Design review of a minibinder for a Chloroflexota sulfotransferase

The target is a sulfotransferase from a Chloroflexota bacterium, and the sequence used may be one domain of the protein. The site considered here combines a helix near the N-terminus with helices and loops from further along the chain, and it mixes aromatic and aliphatic side chains with several arginines.

Target sequence: MSGTSKVVERVGRLLRGGRNARAAAPSGKPAEVPEGWQVGPPDFVGVGTARSGTTWWDELIHEHPAVRRTATVPKEVHFFDRFWDGSWSDAEIGRYHGFFARPPGSKAGEWTPGYMVDFWVPALLRRAAPDARLLVMLRDPVERFRSGVTLTENRPNLSWTPRAAANGGFQRGCYADQLMRLWTVFPRDQVIILLYEECVADPRRQLRRTFEFLGLDPAAADRIDVHRRVNESRTAKVVLSREQRAALARAYALENARLADALPEIDLSRWTTAVTALGGPAA

Starting binder, 63 residues in three helices: SVEDGDREVLELAAERAEDYNMTPSEMYRSMIDRARERIESGELDDDDAELLEQFIEAAEAAL

Here is the predicted structure of the unmutated complex.
């Protein structure tokens, strides 16, 4: 192997490796297909965003009587994580579909919040599931960042101080770039945009809206306990100082303006960054 | 050489960017972010971290 080929292989291995090397494999196992059930492309895929209430909303979706998954299939399949290096082949399509067994008339799906951030995933998802309805949950990017820092503080060896971790946490809240990339691959009407703050304020209305988008009977939302919180940490969240919040708000201001331009139907007034931009702290 | 290897990684990434519906610059920025995560993880020895630092410099120059 030439010296150049050795460098190429080593750089590639380093970019794939680390704590995420095991996470590059799909989470869970393909369904053992129950009698009378069929596998096929997912009917829906949540693609974003981390730390924005997606576990809560996925659990509510799966309380619909026409939404099914088998016990071995988790919320987050992480199927596409490993393909950044070009190792994809169309044989993978059938493997991905194997996670989505359901009886006729029912719908199946997953929600892996990293799919929208991972640059290689939207195009591959389109190849594997061209008709899937996509879900995106957005949250105030300052609060999303704070949630990520809170997780790091519960792991003392993953402190706030690593520059790359702080930049990565910030970039995950740059929604306009991520959505614009997603929309180069999927039509806008194939993607629902949910705001976490609206879901908290009126969860039943937002769940009906979600069911309608998924082609499910929205009346089921009336029978679901929408206030149950699952998998939410009881750990006290990190307090960002006034100066830290102001710096994040300023840093997000352009991205939030671009987001508002791209999504004029979405009301961002509940976000601290939107309030700062409209009136400032003195108002 | 390491410099030639970094250039070849970027060329391969640019060839694949169209498969991911991305520009080469978008792909380079994402690879830079990943390399920085790996360096900051504390999991790499000094030689591997230095190799990725050089890769980052090459990718930034190609933006």
């Amino acid at each position: 192997m030439s010296g150049t080929s050795k460098v190429v292989e080593r750089v590639g291995r380093l970019l794939r490796g680390g704590r995420n090397a095991r996470a590059a494999a799909p989470s869970g196992k393909p369904a053992e297909v129950p009698e009378g059930w069929q596998v096929g492309p997912p009917d829906f895929v949540g693609v974003g965003t981390a730390r924005s209430g997606t576990t809560w909303w996925d659990e509510l979706i799966h309380e619909h009587p026409a939404v099914r998954r088998t016990a071995t299939v988790p919320k987050e399949v992480h199927f596409f994580d490993r393909f950044w290096d070009g190792s994809w082949s169309d044989a993978e399509i059938g493997r991905y579909h194997g996670f989505f067994a359901r009886p006729p008339g029912s719908k199946a799906g997953e929600w892996t919040p990293g799919y929208m951030v991972d640059f290689w995933v939207p195009a591959l998802l389109r190849r594997a599931a061209p008709d899937a309805r996509l879900l995106v949950m957005l949250r105030d990017p300052v609060e999303r960042f704070r949630s990520g820092v809170t997780l790091t503080e519960n792991r003392p060896n993953l402190s706030w101080t690593p520059r790359a971790a702080a930049n990565g946490g910030f970039q995950r809240g740059c929604y306009a770039d991520q959505l614009m990339r997603l929309w180069t691959v999927f039509p806008r009407d194939q993607v629902i945009i949910l705001l976490y703050e609206e879901c908290v304020a009126d969860p039943r209305r937002q769940l009906r809206r979600t069911f309608e988008f998924l082609g499910l009977d929205p009346a089921a939302a009336d029978r679901i306990d929408v206030h149950r919180r699952v998998n939410e940490s009881r750990t006290a969240k990190v307090v960002l100082s006034r100066e830290q919040r102001a710096a994040l708000a300023r840093a997000y201001a352009l991205e939030n303006a671009r987001l508002a331009d791209a999504l004029p139907e979405i009301d961002l007034s509940r976000w601290t960054t939107a309030v700062t931009a409209l009136g400032g702290p003195a108002a | 050489s390491v410099e030639d290897g970094d250039r070849e990684v970027l060329e391969l990434a640019a060839e694949r960017a169209e498969d991911y519906n991305m520009t080469p610059s978008e792909m380079y920025r994402s690879m830079i972010d990943r390399a920085r995560e790996r360096i900051e993880s504390g999991e790499l020895d000094d030689d591997d971290a230095e190799l990725l630092e050089q890769f980052i410099e090459a990718a930034e120059a190609a933006l």

All structures and binding effects here come from computation, not from experiment. The starting design has no reliably placed binding mode. Each mutant is made from the best design so far and compared with it, and every edit is to the binder.

The first mutant changes Tyr20 to His in helix 1 and Asp48 to Ala in helix 3, and it is expected to be a weaker binder. One edit shrinks an aromatic ring and the other removes a negative charge. Neither design has a dependable pose, so contacts cannot explain the loss.

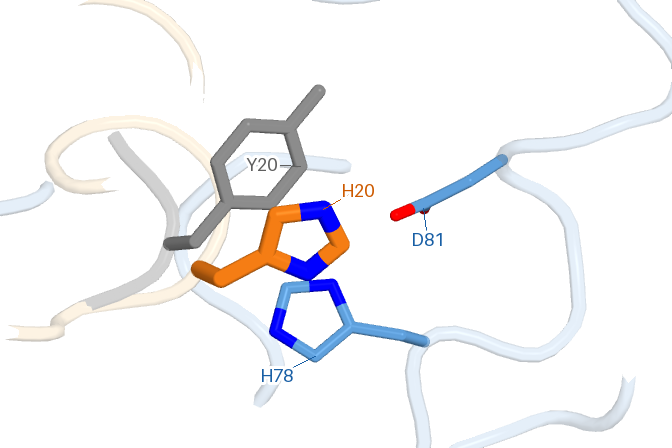
Tyr20 to His near target His78 and Asp81, with the old binder overlaid on the new pose, the old side chain gray, the new one orange and target residues blue. Each close-up shows one of several predicted models, with close polar atoms joined by dashes; only those that persist from model to model count as bonds in the text.

Ser41 to Glu, in helix 2, leaves the modelled interaction about the same. The added length and negative charge do not settle the binder's position, and the edit is not kept.

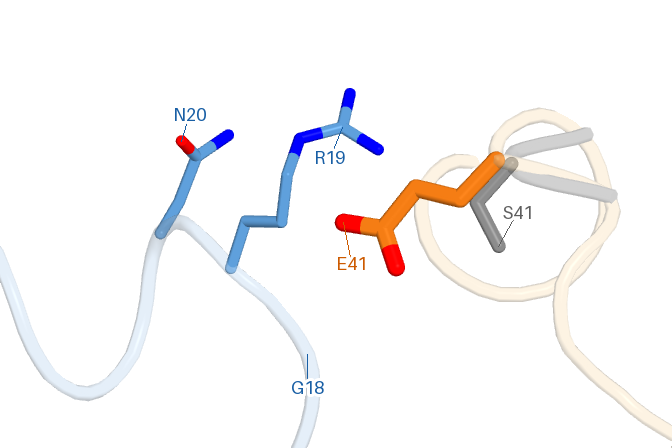
Ser41 to Glu near target Gly18, Arg19 and Asn20, with the old binder overlaid on the new pose.

With Arg36 to Val in helix 2 and Asp48 to Thr, the modelled interaction gets weaker. Both edits trade a charge for a short, branched side chain that is generally less suited to a helix. The pose remains uncertain, and neither edit can be singled out.

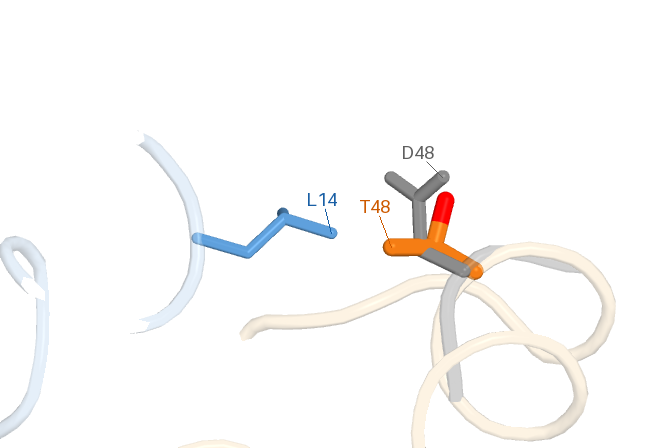
Asp48 to Thr near target Leu14, with the old binder overlaid on the new pose.

Tyr20 to Phe makes no clear difference to predicted binding. It keeps the ring and removes only the hydroxyl, which is not enough to give the binder a defined position.

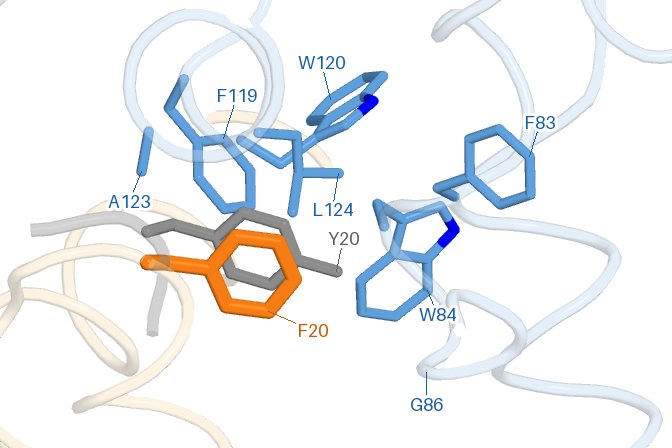
Tyr20 to Phe among target Phe83, Trp84, Gly86, Phe119, Trp120, Ala123 and Leu124.

Combining Tyr20 to Leu with Asp48 to Arg gives what is expected to be a weaker binder, again without a reliable pose. Position 20 loses its ring and position 48 reverses its charge. Every mutant that replaces Asp48 has lost ground, which hints that the acid is useful, but each carries a second edit.

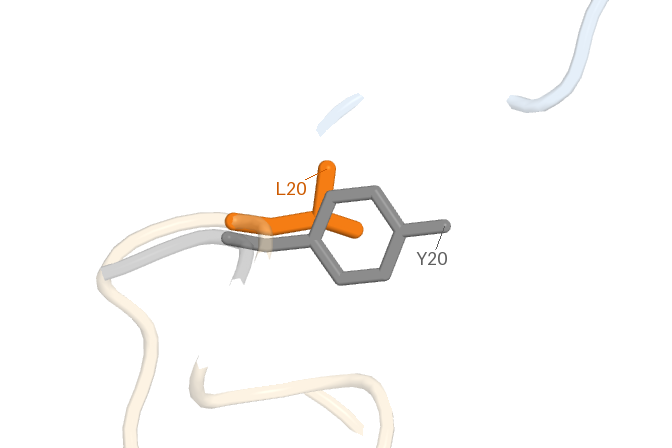
Tyr20 to Leu, with the old binder overlaid on the new pose and no target residue close enough to draw.

Asp4 to Tyr in helix 1, together with Leu52 to Ala in helix 3, weakens the modelled interaction. The pair replaces an acid with a ring near the N-terminus and trims away a hydrophobic side chain. No trustworthy contacts show which matters.

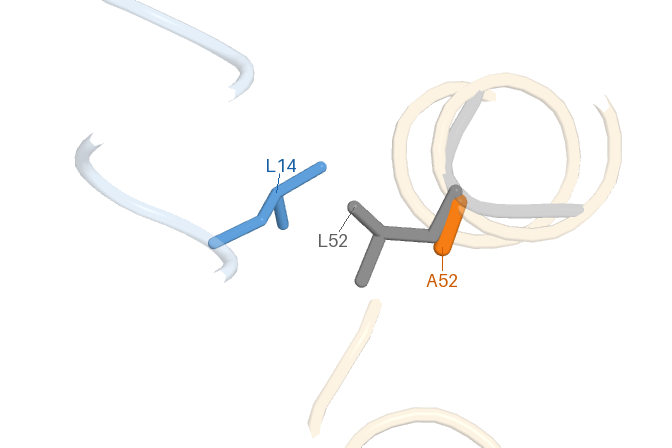
Leu52 to Ala near target Leu14, with the old binder overlaid on the new pose.

Tyr20 to Met is expected to bind about as well as the start. Like phenylalanine, this flexible hydrophobic side chain is tolerated but leaves the placement unresolved.

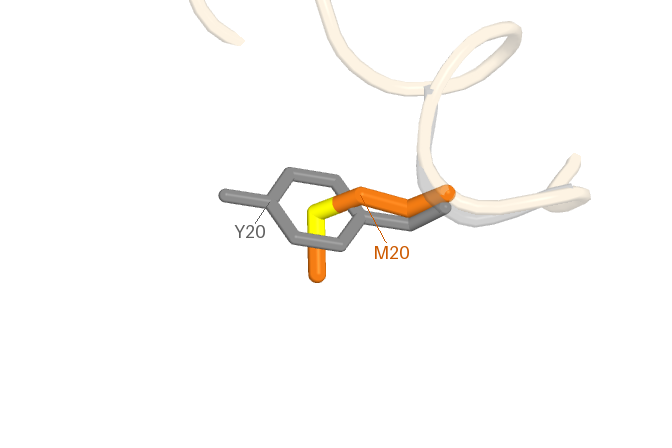
Tyr20 to Met, with the old binder overlaid on the new pose and no target residue close enough to draw.

When Arg38 to Phe is made in helix 2, the modelled interaction gets weaker. The edit stands alone, so the loss belongs to this position. Arginine's charge or hydrogen bonding may be needed, though there is no settled pose to confirm it.

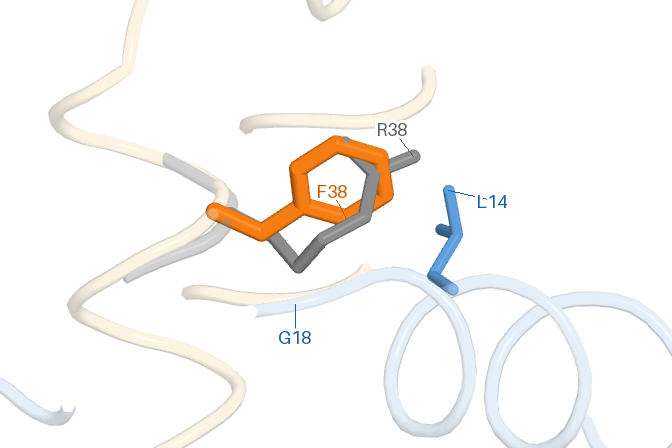
Arg38 to Phe near target Leu14 and Gly18, with the old binder overlaid on the new pose.

The mutant with Leu44 to Met, in the loop before helix 3, and Leu52 to Glu is expected to be a weaker binder. Its pose is also uncertain. Both replacements of Leu52 reduce hydrophobic surface and both accompany a loss, although the partner edits could be responsible.

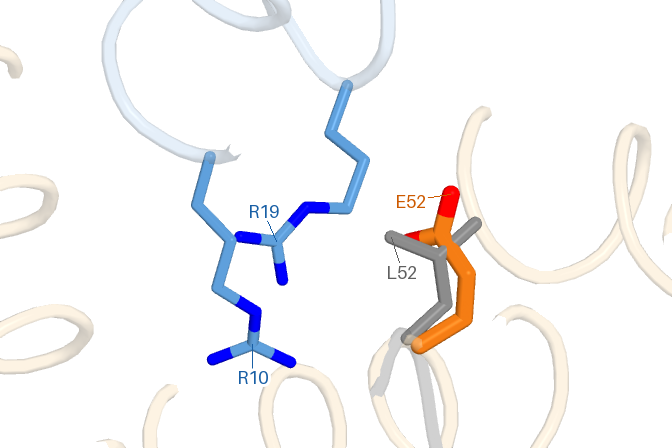
Leu52 to Glu near target Arg10 and Arg19, with the old binder overlaid on the new pose.

Leu51 to Phe, in helix 3, leaves predicted binding essentially unchanged. The larger hydrophobic side chain does not anchor the binder, and the start remains the best design so far.

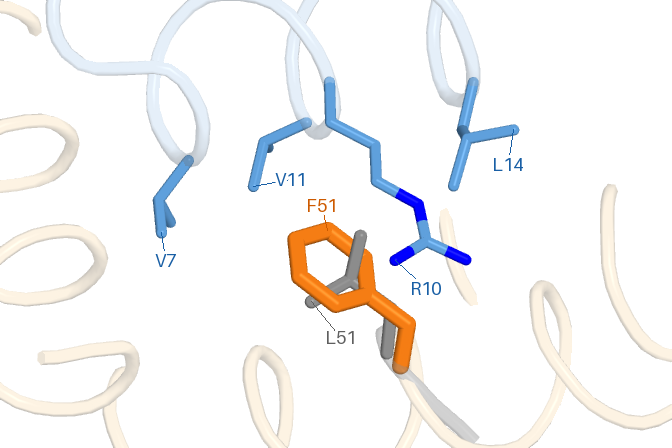
Leu51 to Phe near target Val7, Arg10, Val11 and Leu14.

With Leu12 to His in helix 1, the modelled interaction gets stronger, and a well-defined pose appears. His12 rests against target Val8 and Trp84. Histidine offers a flat ring for packing along with polar nitrogens that leucine lacks, which may favor one particular fit beside the tryptophan. The leucine has no reliable contacts for comparison, so this reason is an inference. The mutant becomes the best design so far.

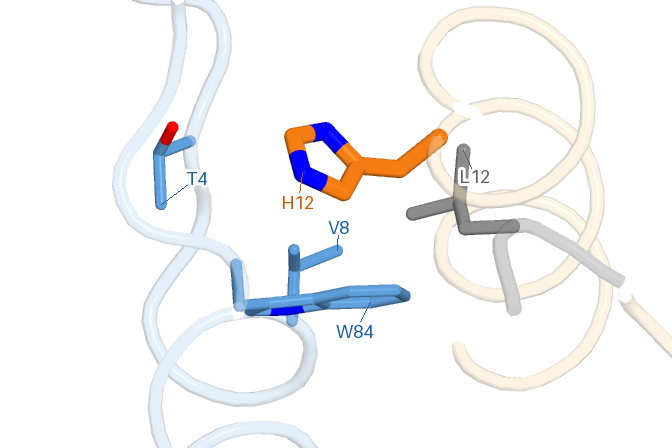
Leu12 to His beside target Thr4, Val8 and Trp84.

Adding Tyr20 to Leu and, in helix 2, Glu37 to Phe gives what is expected to be a much stronger binder. Tyr20 lay against target Phe83, Trp120 and Leu124 and formed a hydrogen bond to the backbone of Trp84. Leu20 gives up that bond and the Phe83 contact, keeps Trp120 and Leu124, and adds Phe119 and Ala123, so a compact nonpolar side chain seems to suit this hydrophobic patch. Glu37 only grazed target Gln171, whereas Phe37 packs against Val117, Gln171 and Arg172, plausibly covering the valine and the nonpolar stems of the other two.

Elsewhere, binder His12 gains a hydrogen bond to the backbone of target Trp84, and binder Arg16 settles against that tryptophan. The gain cannot be divided between the edits, since Leu20 was previously tried only alongside Arg48 and without His12. Both edits are carried forward in the new best design so far.

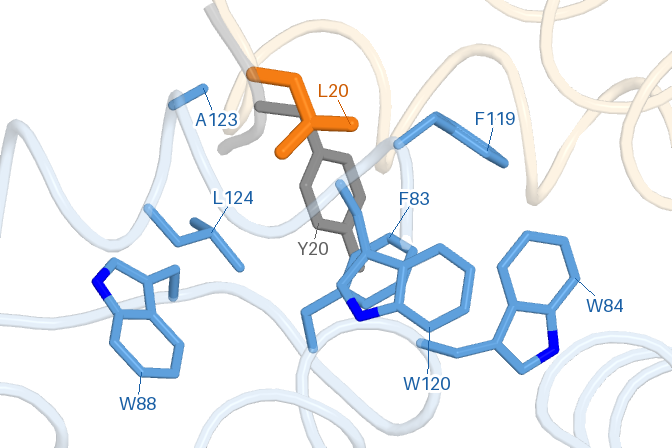
Tyr20 to Leu among target Phe83, Trp84, Trp88, Phe119, Trp120, Ala123 and Leu124.

Arg16 to Lys in helix 1 with Glu40 to Ala in helix 2 leaves the modelled interaction about level. Arg16 lay against target Trp84 and Gly86, while Lys16 packs against Phe83 and Trp84 and forms hydrogen bonds to the backbones of Phe83 and Gly86. Glu40 touched target Asn167 and bonded to Gln171, while Ala40 makes only a hydrogen bond from its own backbone to Asn167. Binder Leu20 also picks up target Phe83, and binder Arg34 bonds to the backbone of Val117. The gains and losses may cancel, or both positions may simply be tolerant. Neither edit is kept.

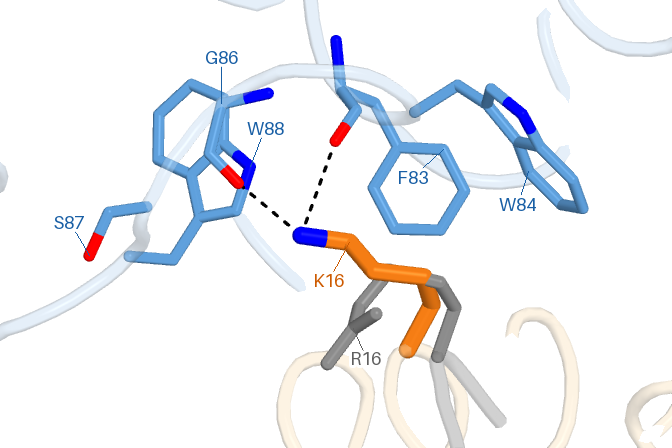
Arg16 to Lys near target Phe83, Trp84, Gly86, Ser87 and Trp88.

Glu43 to Tyr, in the loop after helix 2, is expected to make a weaker binder. The glutamate only brushed target Gly18, while the tyrosine packs against Ala166 and Phe170, and binder Leu20 gains Phe83. However, binder Arg34 loses its hydrogen bond to the backbone of target Arg16 and its contact with Trp120, and binder Phe37 loses Arg172. The new packing at the edge appears to come at the expense of helix 2's more central contacts, and the edit is dropped.

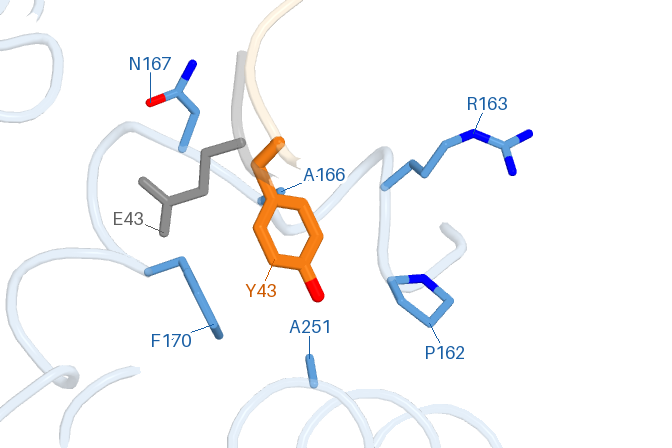
Glu43 to Tyr near target Pro162, Arg163, Ala166, Asn167, Phe170 and Ala251, with the old binder overlaid on the new pose.

With Asp6 to His in helix 1, the modelled interaction gets much weaker. Asp6 had no persistent contact with the target, and His6 only skims Val7 and Val11, yet the pose shifts. Binder Val9 loses target Val7 and Trp84, and binder His12 loses Val8. New contacts from binder Glu8 to target Val8, Phe55 to Val11 and Arg34 to the backbone of Gly17 evidently do not compensate. The aspartate may help stabilize the start of its helix, or the ring may disturb the fit against the target's N-terminal helix. This edit is also dropped.

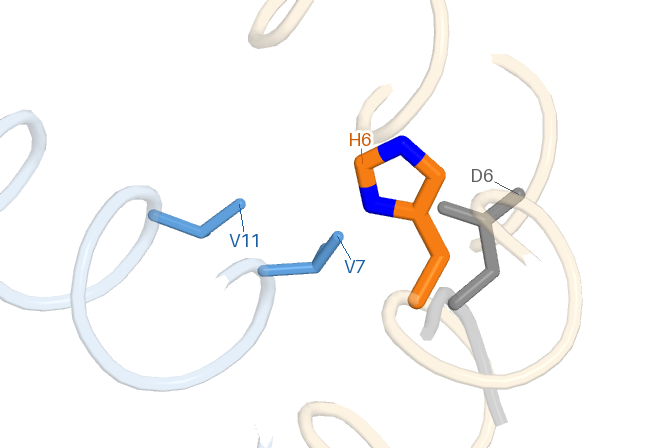
Asp6 to His near target Val7 and Val11, with the old binder overlaid on the new pose.

Asp4 to Leu with Ser41 to Glu is expected to bind about as well as the best design so far. Position 4 has no lasting target contact with either side chain. Ser41 lightly touched target Ala164 and Gly168, and Glu41 forms a salt bridge with Arg172. An exposed ion pair may gain little over contact with water, which would fit the earlier neutral result for Glu41 alone. Neither edit is kept.

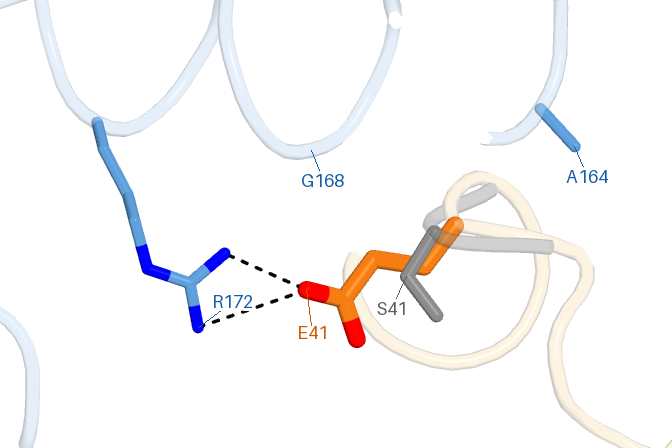
Ser41 to Glu near target Ala164, Gly168 and Arg172.

The best design overall carries Leu12 to His, Tyr20 to Leu and Glu37 to Phe. It is expected to be a much stronger binder than the start, and its modelled interface is well defined.

Final binder: SVEDGDREVLEHAAERAEDLNMTPSEMYRSMIDRARFRIESGELDDDDAELLEQFIEAAEAAL

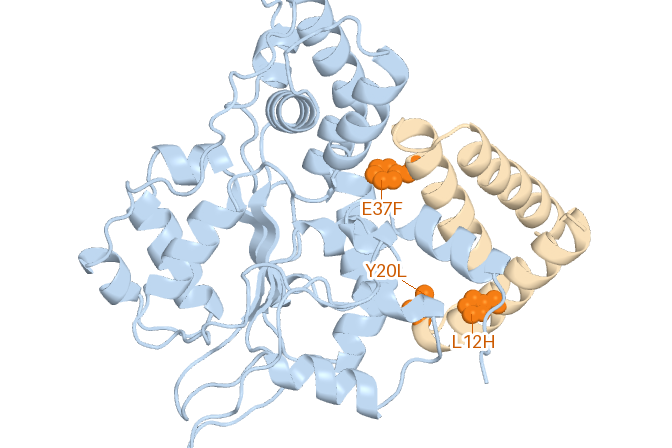
The final complex, with the target pale blue, the binder pale orange and the side chains that differ from the start as orange spheres.

The predictions favor a binder that covers the hydrophobic surface around target Trp84, Phe119 and Trp120. On binder helix 1, that means histidine at 12 for packing and backbone hydrogen bonding at Trp84, supported by Val9, Ala13 and a long basic side chain at 16. Leucine at 20 and phenylalanine at 37 are favored as a pair, the first on the Phe119 and Trp120 patch and the second against Val117, Gln171 and Arg172. Binder Met27 and Met31 add further cover for Phe119.

Around this core, the model pairs binder Asp19 with target Arg127, Arg34 with Asp118, and Asp48 with Arg10. Binder Arg38 bonds to the backbone of target Leu14, while binder Leu51 and Leu52 lie along the same target helix. These contacts offer a plausible reason for the early losses at 38, 48 and 52, though only position 38 was changed alone. The predictions favor keeping those residues and Asp6, and avoiding the rings tried at 6, 38 and 43. Extra contacts at the rim bring no predicted benefit here, and they accompany a loss when the packing of helix 1 or helix 2 is disturbed.